# Mutating a minibinder against an actinomycete VLRF1 domain protein

The site on this target, the Actinobacteria/chloroflexi VLRF1 release factor domain-containing protein from Actinomycetes, mixes aliphatic side chains with arginines, an aspartate and a histidine across helices and loops. A binder had to cover nonpolar surface while accommodating charged groups that are costly to remove from water.

Target sequence: MGPGQDHRRRPRAAARAGVQPLSPAGPSAPRSRVVDVAPERIDGWLERFAANNADSETPQRIVGREEFAHDPLGVLLIRRGGYAVGLGRGATFTESKVGTRHVQSRTAAGGWSQQRFARRRGNQADELVRAVVEHTLRILPRGVPSGLVVGGDKALVRAVLDDPRLAHLVALPRRELYDLPDPRRAVLEDALYRGRAVRVTIEDAPGL

Starting 80-residue minibinder: MSEVEEKIRKLVEELMASRKKESYAKFYREIKEIMKKNGLTQKEVIEIVKKAIYAIPGKSEEEKKKFFETLAFIVRGIQV

Structure prediction before any mutation:
């Protein structure tokens, strides 16, 4: 929750709160949360944060600040339901692909159909990974991105990055976003925002 | 020169022994730095890599060819 008193009719997209309890402990322990702040707005955000806490009876404090200032920024998202790959320059993509793969669900009755169904699922996952590798080679070519954002399914991300032709991406600084829904255009755009954000960790004051 | 070739040979041997994505990423990073520091072209590095691969004992010719094609692809993508 950044201070927004200076902007009428502004949407609340200037700072996106990424709230994750880091360590919920006993009743008196402080809670921590993460706020994603656009890099262009971080200085103003910090000034407002300090001003709002100066007179607070329940002050909050910043306990961590993490930047990921790599540009161009590659984004690779993959889940069973879909994938998205994009090359970000600043706040926008100059190249991207969003797509889906369907898992075939029809099966014949009987024991052999269970075995055949399991083999088909494995083949569809391998086919998805191969397709995403090809899109990634085209959109995130060697020598172009200076950082990488990954998200979706950890095992599928691993499978994509296991391809030796993507060694250039594995060699990059990385930020991970594993809890995203199935990739759609909006999810890909959110991943760029979060990928380039200044990540601020905030604690509530200890014990009241 | 021979120190540079020895460095590249060691990287190739390490990669042959461990073909994890981290090892391929290490190869990419270190070859890039070697090329920068020594003014080597991609073509010159690929020749050194080829010699190193085909000097490894105990691997089939088909495995060496496939490994070479993979490493040549990686090296062709390095810009310095």
């Amino acid at each position: 929750m950044g201070p927004g008193q200076d902007h009428r009719r502004r949407p609340r997209a200037a700072a996106r709160a990424g709230v994750q309890p880091l360590s919920p402990a006993g009743p008196s322990a402080p809670r921590s949360r993460v706020v994603d702040v656009a890099p262009e707005r971080i200085d103003g955000w910090l000034e407002r944060f300090a001003a709002n806490n100066a007179d607070s009876e329940t002050p909050q404090r910043i306990v961590g600040r993490e930047e990921f200032a790599h540009d161009p920024l590659g984004v690779l998202l993959i889940r069973r339901g879909g994938y998205a790959v994009g090359l970000g320059r600043g706040a926008t993509f100059t190249e991207s692909k969003v797509g889906t793969r369907h898992v075939q669900s029809r099966t014949a009755a009987g024991g052999w159909s269970q075995q055949r169904f399991a083999r088909r699922r494995g083949n569809q996952a391998d086919e998805l990974v191969r397709a995403v590798v090809e899109h990634t080679l085209r959109i995130l070519p060697r020598g172009v991105p200076s950082g990488l954002v990954v998200g979706g399914d950890k095992a599928l991300v691993r499978a994509v990055l296991d391809d030796p032709r993507l060694a250039h991406l594995v060699a990059l600084p990385r930020r991970e976003l594993y809890d995203l829904p199935d990739p759609r255009r909006a999810v890909l755009e959110d991943a760029l925002y979060r990928g380039r954000a200044v990540r601020v960790t905030i604690e509530d004051a200890p014990g009241l | 020169m021979s120190e540079v070739e020895e460095k590249i040979r060691k990287l190739v041997e390490e990669l042959m022994a461990s073909r994890k994505k981290e090892s391929y990423a290490k190869f990419y990073r270190e070859i890039k730095e070697i090329m920068k520091k020594n003014g080597l072209t991609q073509k010159e590095v690929i020749e050194i890599v080829k010699k190193a691969i085909y000097a490894i004992p105990g691997k089939s010719e088909e495995e060496k060819k496939k490994f070479f094609e993979t490493l040549a692809f990686i090296v062709r993508g390095i810009q310095v």

All structures and binding outcomes here were predicted by a model, and none was measured. Each mutant was built on the best design so far, called the reference, and compared with it.

## 1. T70I

Binder T70, on helix 4, rested against target P164. Isoleucine left predicted binding about the same and was not kept. It met the same proline, so trading a hydroxyl for more hydrocarbon apparently added little by itself.

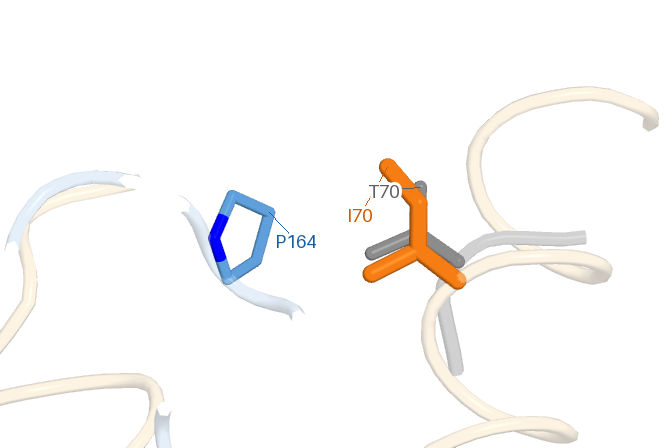
T70I beside target P164, with the old side chain gray, the new one orange and target residues blue. Throughout, dashed lines are the polar contacts of just the one model drawn; a bond that most other predictions lack is treated as absent in the text.

## 2. K21S + R29P + F73Y

Binder K21 touched target L161 and V170 and formed a salt bridge with D162, while binder R29 touched target A171. Binder F73 lay against target L137, R142 and R165, with a backbone hydrogen bond to R142. A large predicted loss followed, with no reliable binding arrangement. Proline may have disrupted helix 2, but the mutations were not separated here.

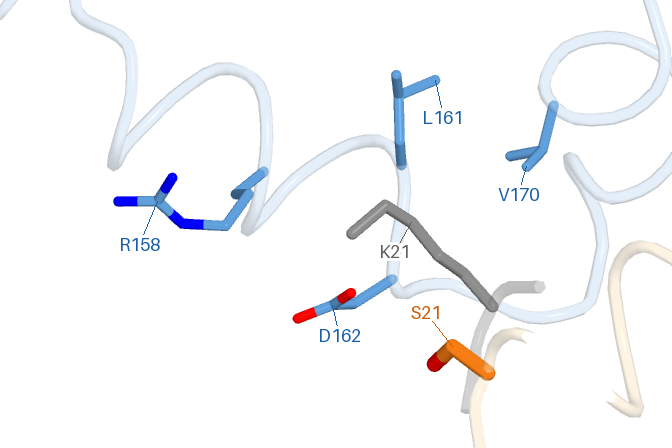
K21S overlaid on the reference pose, with target R158, L161, D162 and V170.

## 3. F73E

Glutamate replaced the helix 4 ring that met target L137, R142 and R165. The predicted loss was large, and the binder could not be placed with confidence. A negative charge near two arginines apparently did not make up for the aromatic surface.

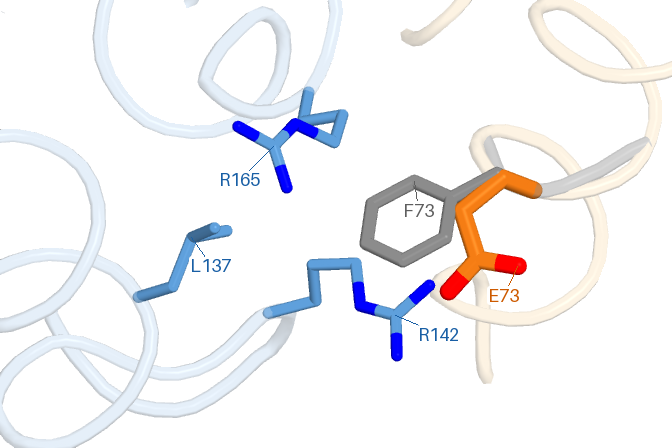
F73E overlaid on the reference pose, with target L137, R142 and R165.

## 4. Y24F

Binder Y24, on helix 2, leaned on target P164. Removing its hydroxyl brought a predicted loss. Phenylalanine still met P164, so the contacts did not explain the difference.

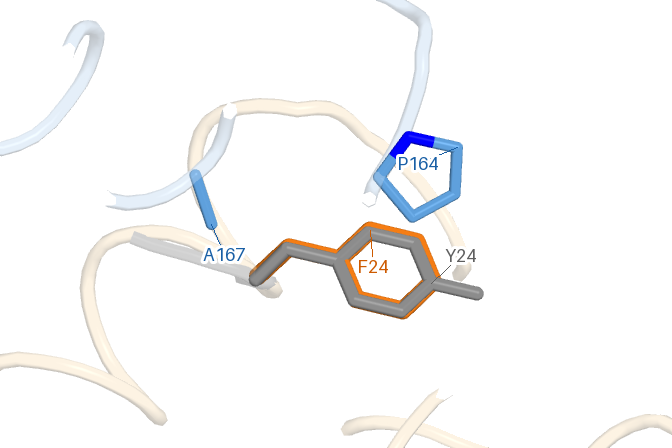
Y24F with target P164 and A167.

## 5. V4A + K32I + T70I

Binder V4 on helix 1 and K32 on helix 2 had no lasting contact with the target, while T70 touched target P164. This mutant gave a predicted gain and became the reference. A4 and I32 likewise lacked persistent contacts, I70 kept P164, and binder K21 gained packing against target D162. Since T70I alone had been neutral, the other mutations probably contributed, perhaps by adjusting the helical fold.

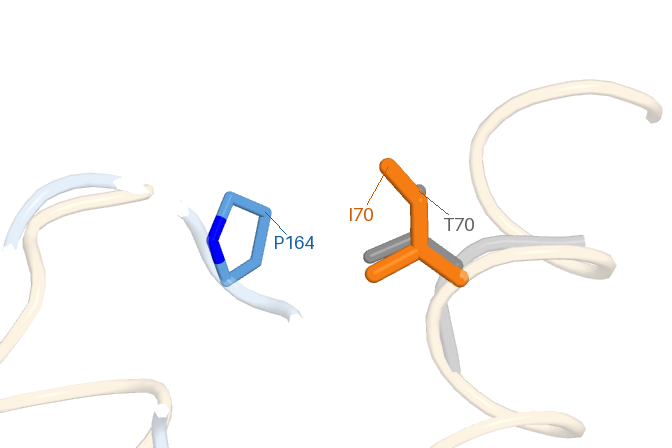
T70I with target P164.

## 6. K21A

Binder K21, on helix 2, contacted target L161, V170 and its salt-bridge partner D162, but also sat near the positive target R158. Alanine produced a predicted gain and was carried forward. A21 touched only V170. Relief from charge repulsion, or from the cost of desolvating lysine, may have outweighed the lost salt bridge.

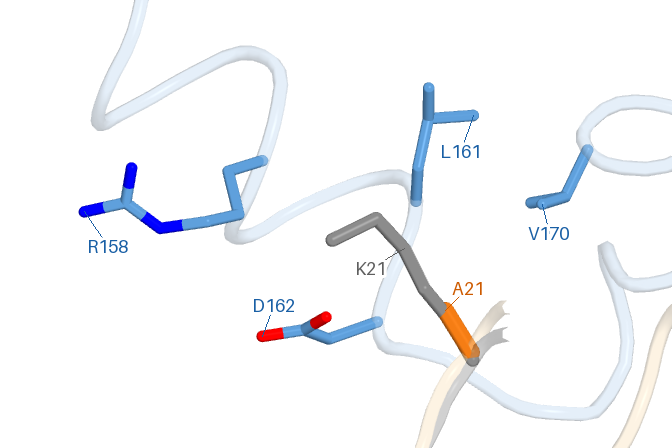
K21A with target R158, L161, D162 and V170.

## 7. A25M

The methyl group of binder A25, on helix 2, sat against target V170 and A171. Methionine caused a large predicted loss. No dependable complex emerged, suggesting too little room for a long side chain.

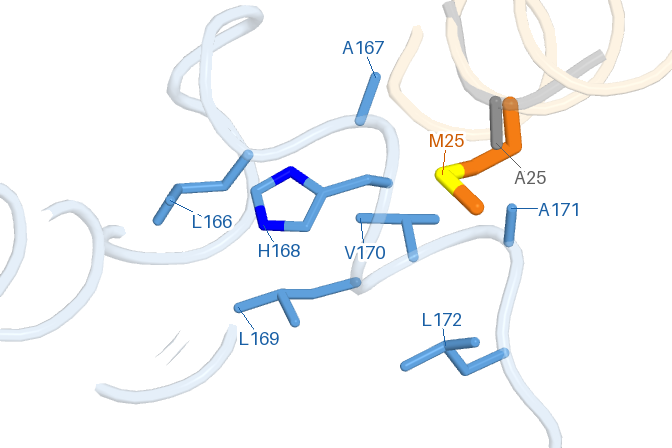
A25M overlaid on the reference pose, with target L166 through L172.

## 8. Y28R

Binder Y28, one turn further along helix 2, covered target H168 and A171. With arginine came a large predicted loss, and the binder's placement became uncertain. A flexible, charged chain was probably a poor substitute for the ring's broad face.

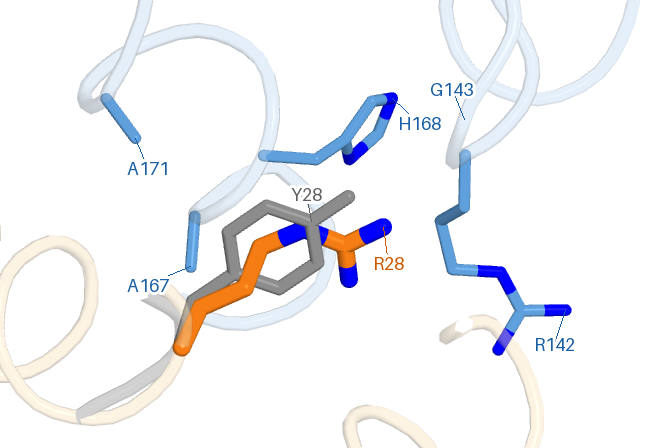
Y28R overlaid on the reference pose, with target R142, G143, A167, H168 and A171.

## 9. F73D

Aspartate replaced binder F73, the ring adjoining target L137, R142 and R165. The result was a predicted loss. D73 kept the backbone hydrogen bond and added a salt bridge to R142, but the ring's packing vanished and binder Y28 lost target A171. The ion pair seemed insufficient compensation.

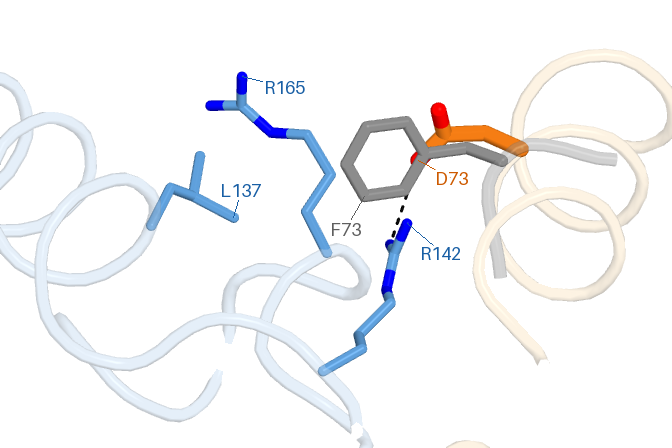
F73D with target L137, R142 and R165.

## 10. R29P + F73D + I74V

Binder R29 touched target A171, and binder F73 met target L137, R142 and R165. Its neighbor I74 only grazed target R142, P164 and A167. The combination suffered a large predicted loss and had no trustworthy pose. It fared worse than F73D alone, plausibly because proline strained helix 2, although I74V could also have contributed.

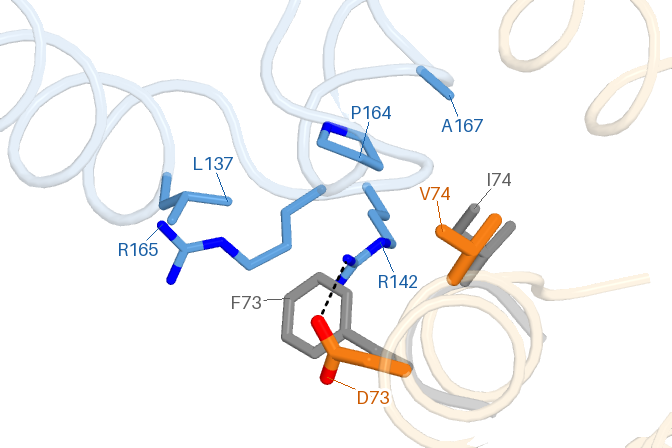
F73D + I74V with target L137, R142, P164, R165 and A167.

## 11. Y24E + A25I + Y28R

Binder Y24, A25 and Y28 formed a stripe along helix 2 that contacted target P164, H168, V170 and A171. Replacing all three led to a large predicted loss, with no well-defined complex. Y28R alone had done likewise, so the other mutations could not be judged.

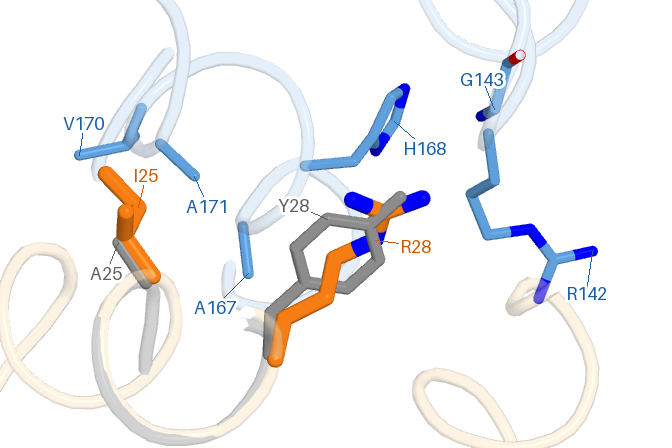
A25I + Y28R overlaid on the reference pose, near target H168, V170 and A171.

## 12. E22H + R29K + F73I

Binder E22 brushed target V170, binder R29 touched target A171, and binder F73 spanned target L137, R142 and R165. The mutant showed a large predicted loss. H22 and K29 preserved their contacts, whereas I73 retained only R165 and lost the hydrogen bond. That made F73I the likeliest cause, though it was not isolated.

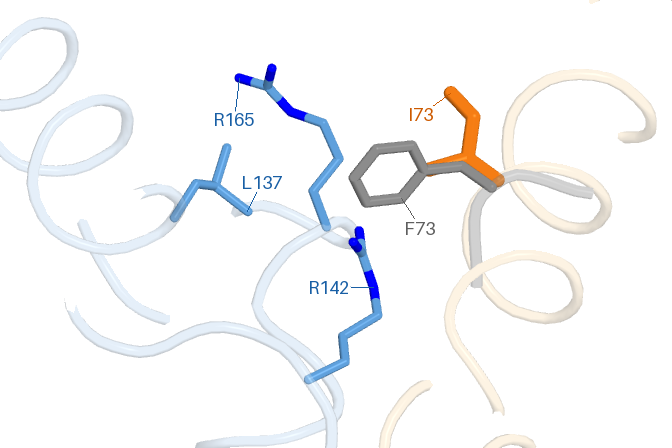
F73I with target L137, R142 and R165.

## 13. F73Q

Neutral, polar glutamine replaced the binder ring lying against target L137, R142 and R165. A large predicted loss resulted. Like isoleucine, Q73 reached only R165 and lacked the hydrogen bond to R142, suggesting that the ring helped seat helix 4 against that loop.

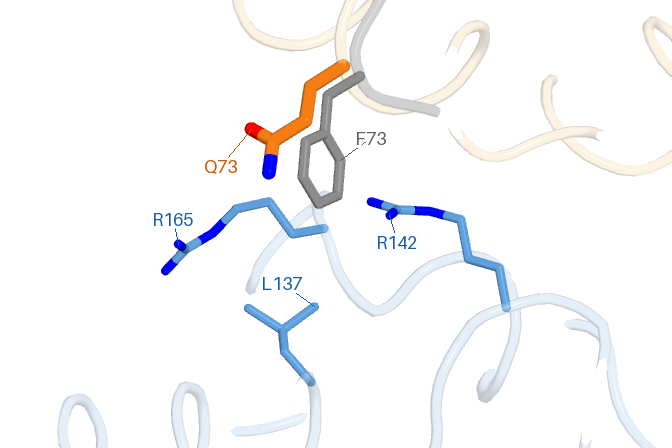
F73Q with target L137, R142 and R165.

## 14. R29Q

Binder R29, on helix 2, rested on target A171. Glutamine made no appreciable predicted difference, and the reference stood. Q29 kept the contact and added a hydrogen bond to the A171 backbone, which may merely have replaced one to water.

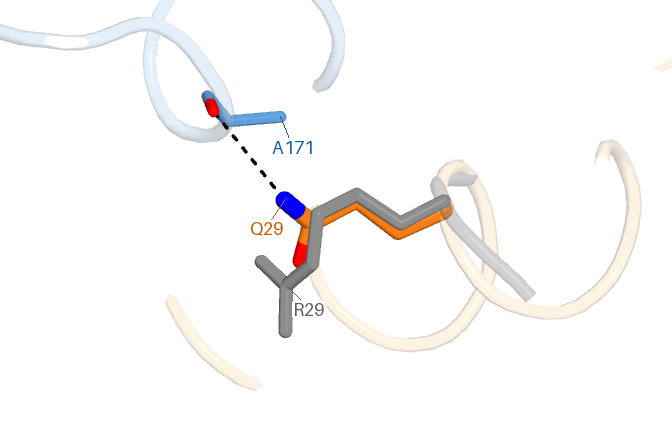
R29Q with target A171.

## 15. G77Q

Binder G77, on helix 4, made only glancing contact with target R142. Introducing glutamine gave a large predicted loss. Q77 gained packing and a backbone hydrogen bond with R142, while binder F73 lost both interactions and its contact with target L137. The added bulk appeared to displace the ring.

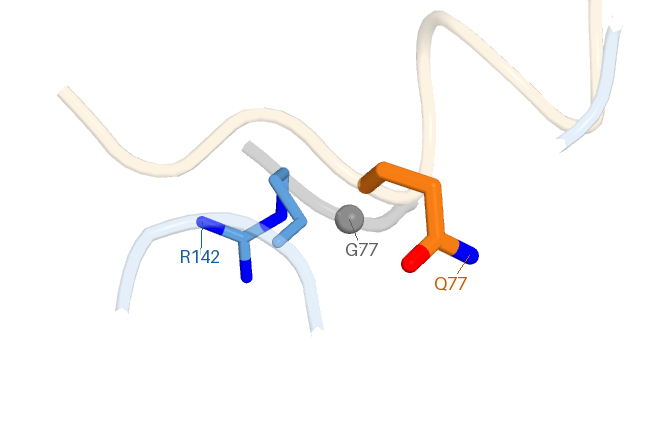
G77Q with target R142.

## 16. E22L + Y24H + I74V

Binder Y24 lay against target P164, while binder E22 skimmed target V170 and binder I74 skimmed target R142, P164 and A167. The predicted loss was large, leaving the binding geometry unresolved. The sensitivity seen with Y24F pointed toward Y24H, but did not exclude the others.

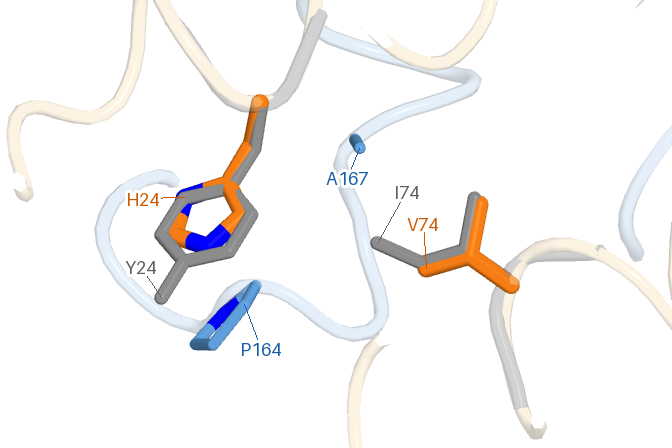
Y24H + I74V overlaid on the reference pose, with target P164 and A167.

## 17. F73Y

Tyrosine added a hydroxyl to the binder ring contacting target L137, R142 and R165. Predicted binding was essentially unchanged, and F73 was retained. Y73 lost L137 but kept both arginines and the backbone hydrogen bond, consistent with an aromatic face suiting their flat guanidinium groups and aliphatic stems. This also made F73Y an unlikely sole cause of the loss in mutant 2.

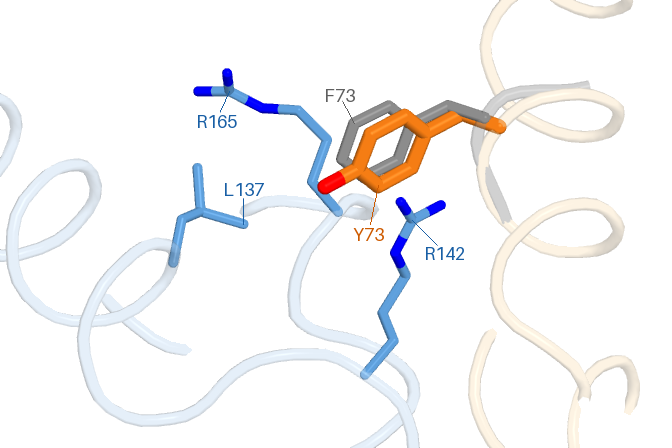
F73Y with target L137, R142 and R165.

## The final design and what the predictions favor

The best design was mutant 6, carrying V4A + K21A + K32I + T70I. It showed a large predicted gain over the start, with a confidently modelled interface.

Final sequence: MSEAEEKIRKLVEELMASRKAESYAKFYREIIEIMKKNGLTQKEVIEIVKKAIYAIPGKSEEEKKKFFEILAFIVRGIQV

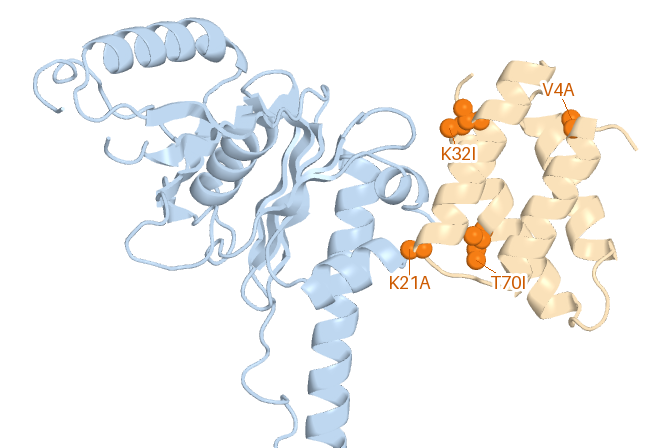
The final complex, with the target pale blue, the binder pale orange and side chains that differ from the start as orange spheres.

The predictions favor aromatic rings interspersed with small residues on binder helices 2 and 4. On helix 4, this means phenylalanine or tyrosine at 73 against target R142 and R165, with glycine at 77 leaving room. Position 70 can meet target P164 with isoleucine or threonine. On helix 2, they favor tyrosine at 24 against target P164, tyrosine at 28 against target H168 and A171, and alanines at 21 and 25 beside target V170. Binder position 29 accepts arginine or glutamine against target A171.

They disfavor bulk at binder positions 25 and 77, lysine at 21, arginine at 28 and nonaromatic residues at 73. Proline within helix 2 is probably best avoided too, although it was never tried alone. In these models, an added salt bridge or hydrogen bond was not worth the loss of aromatic packing.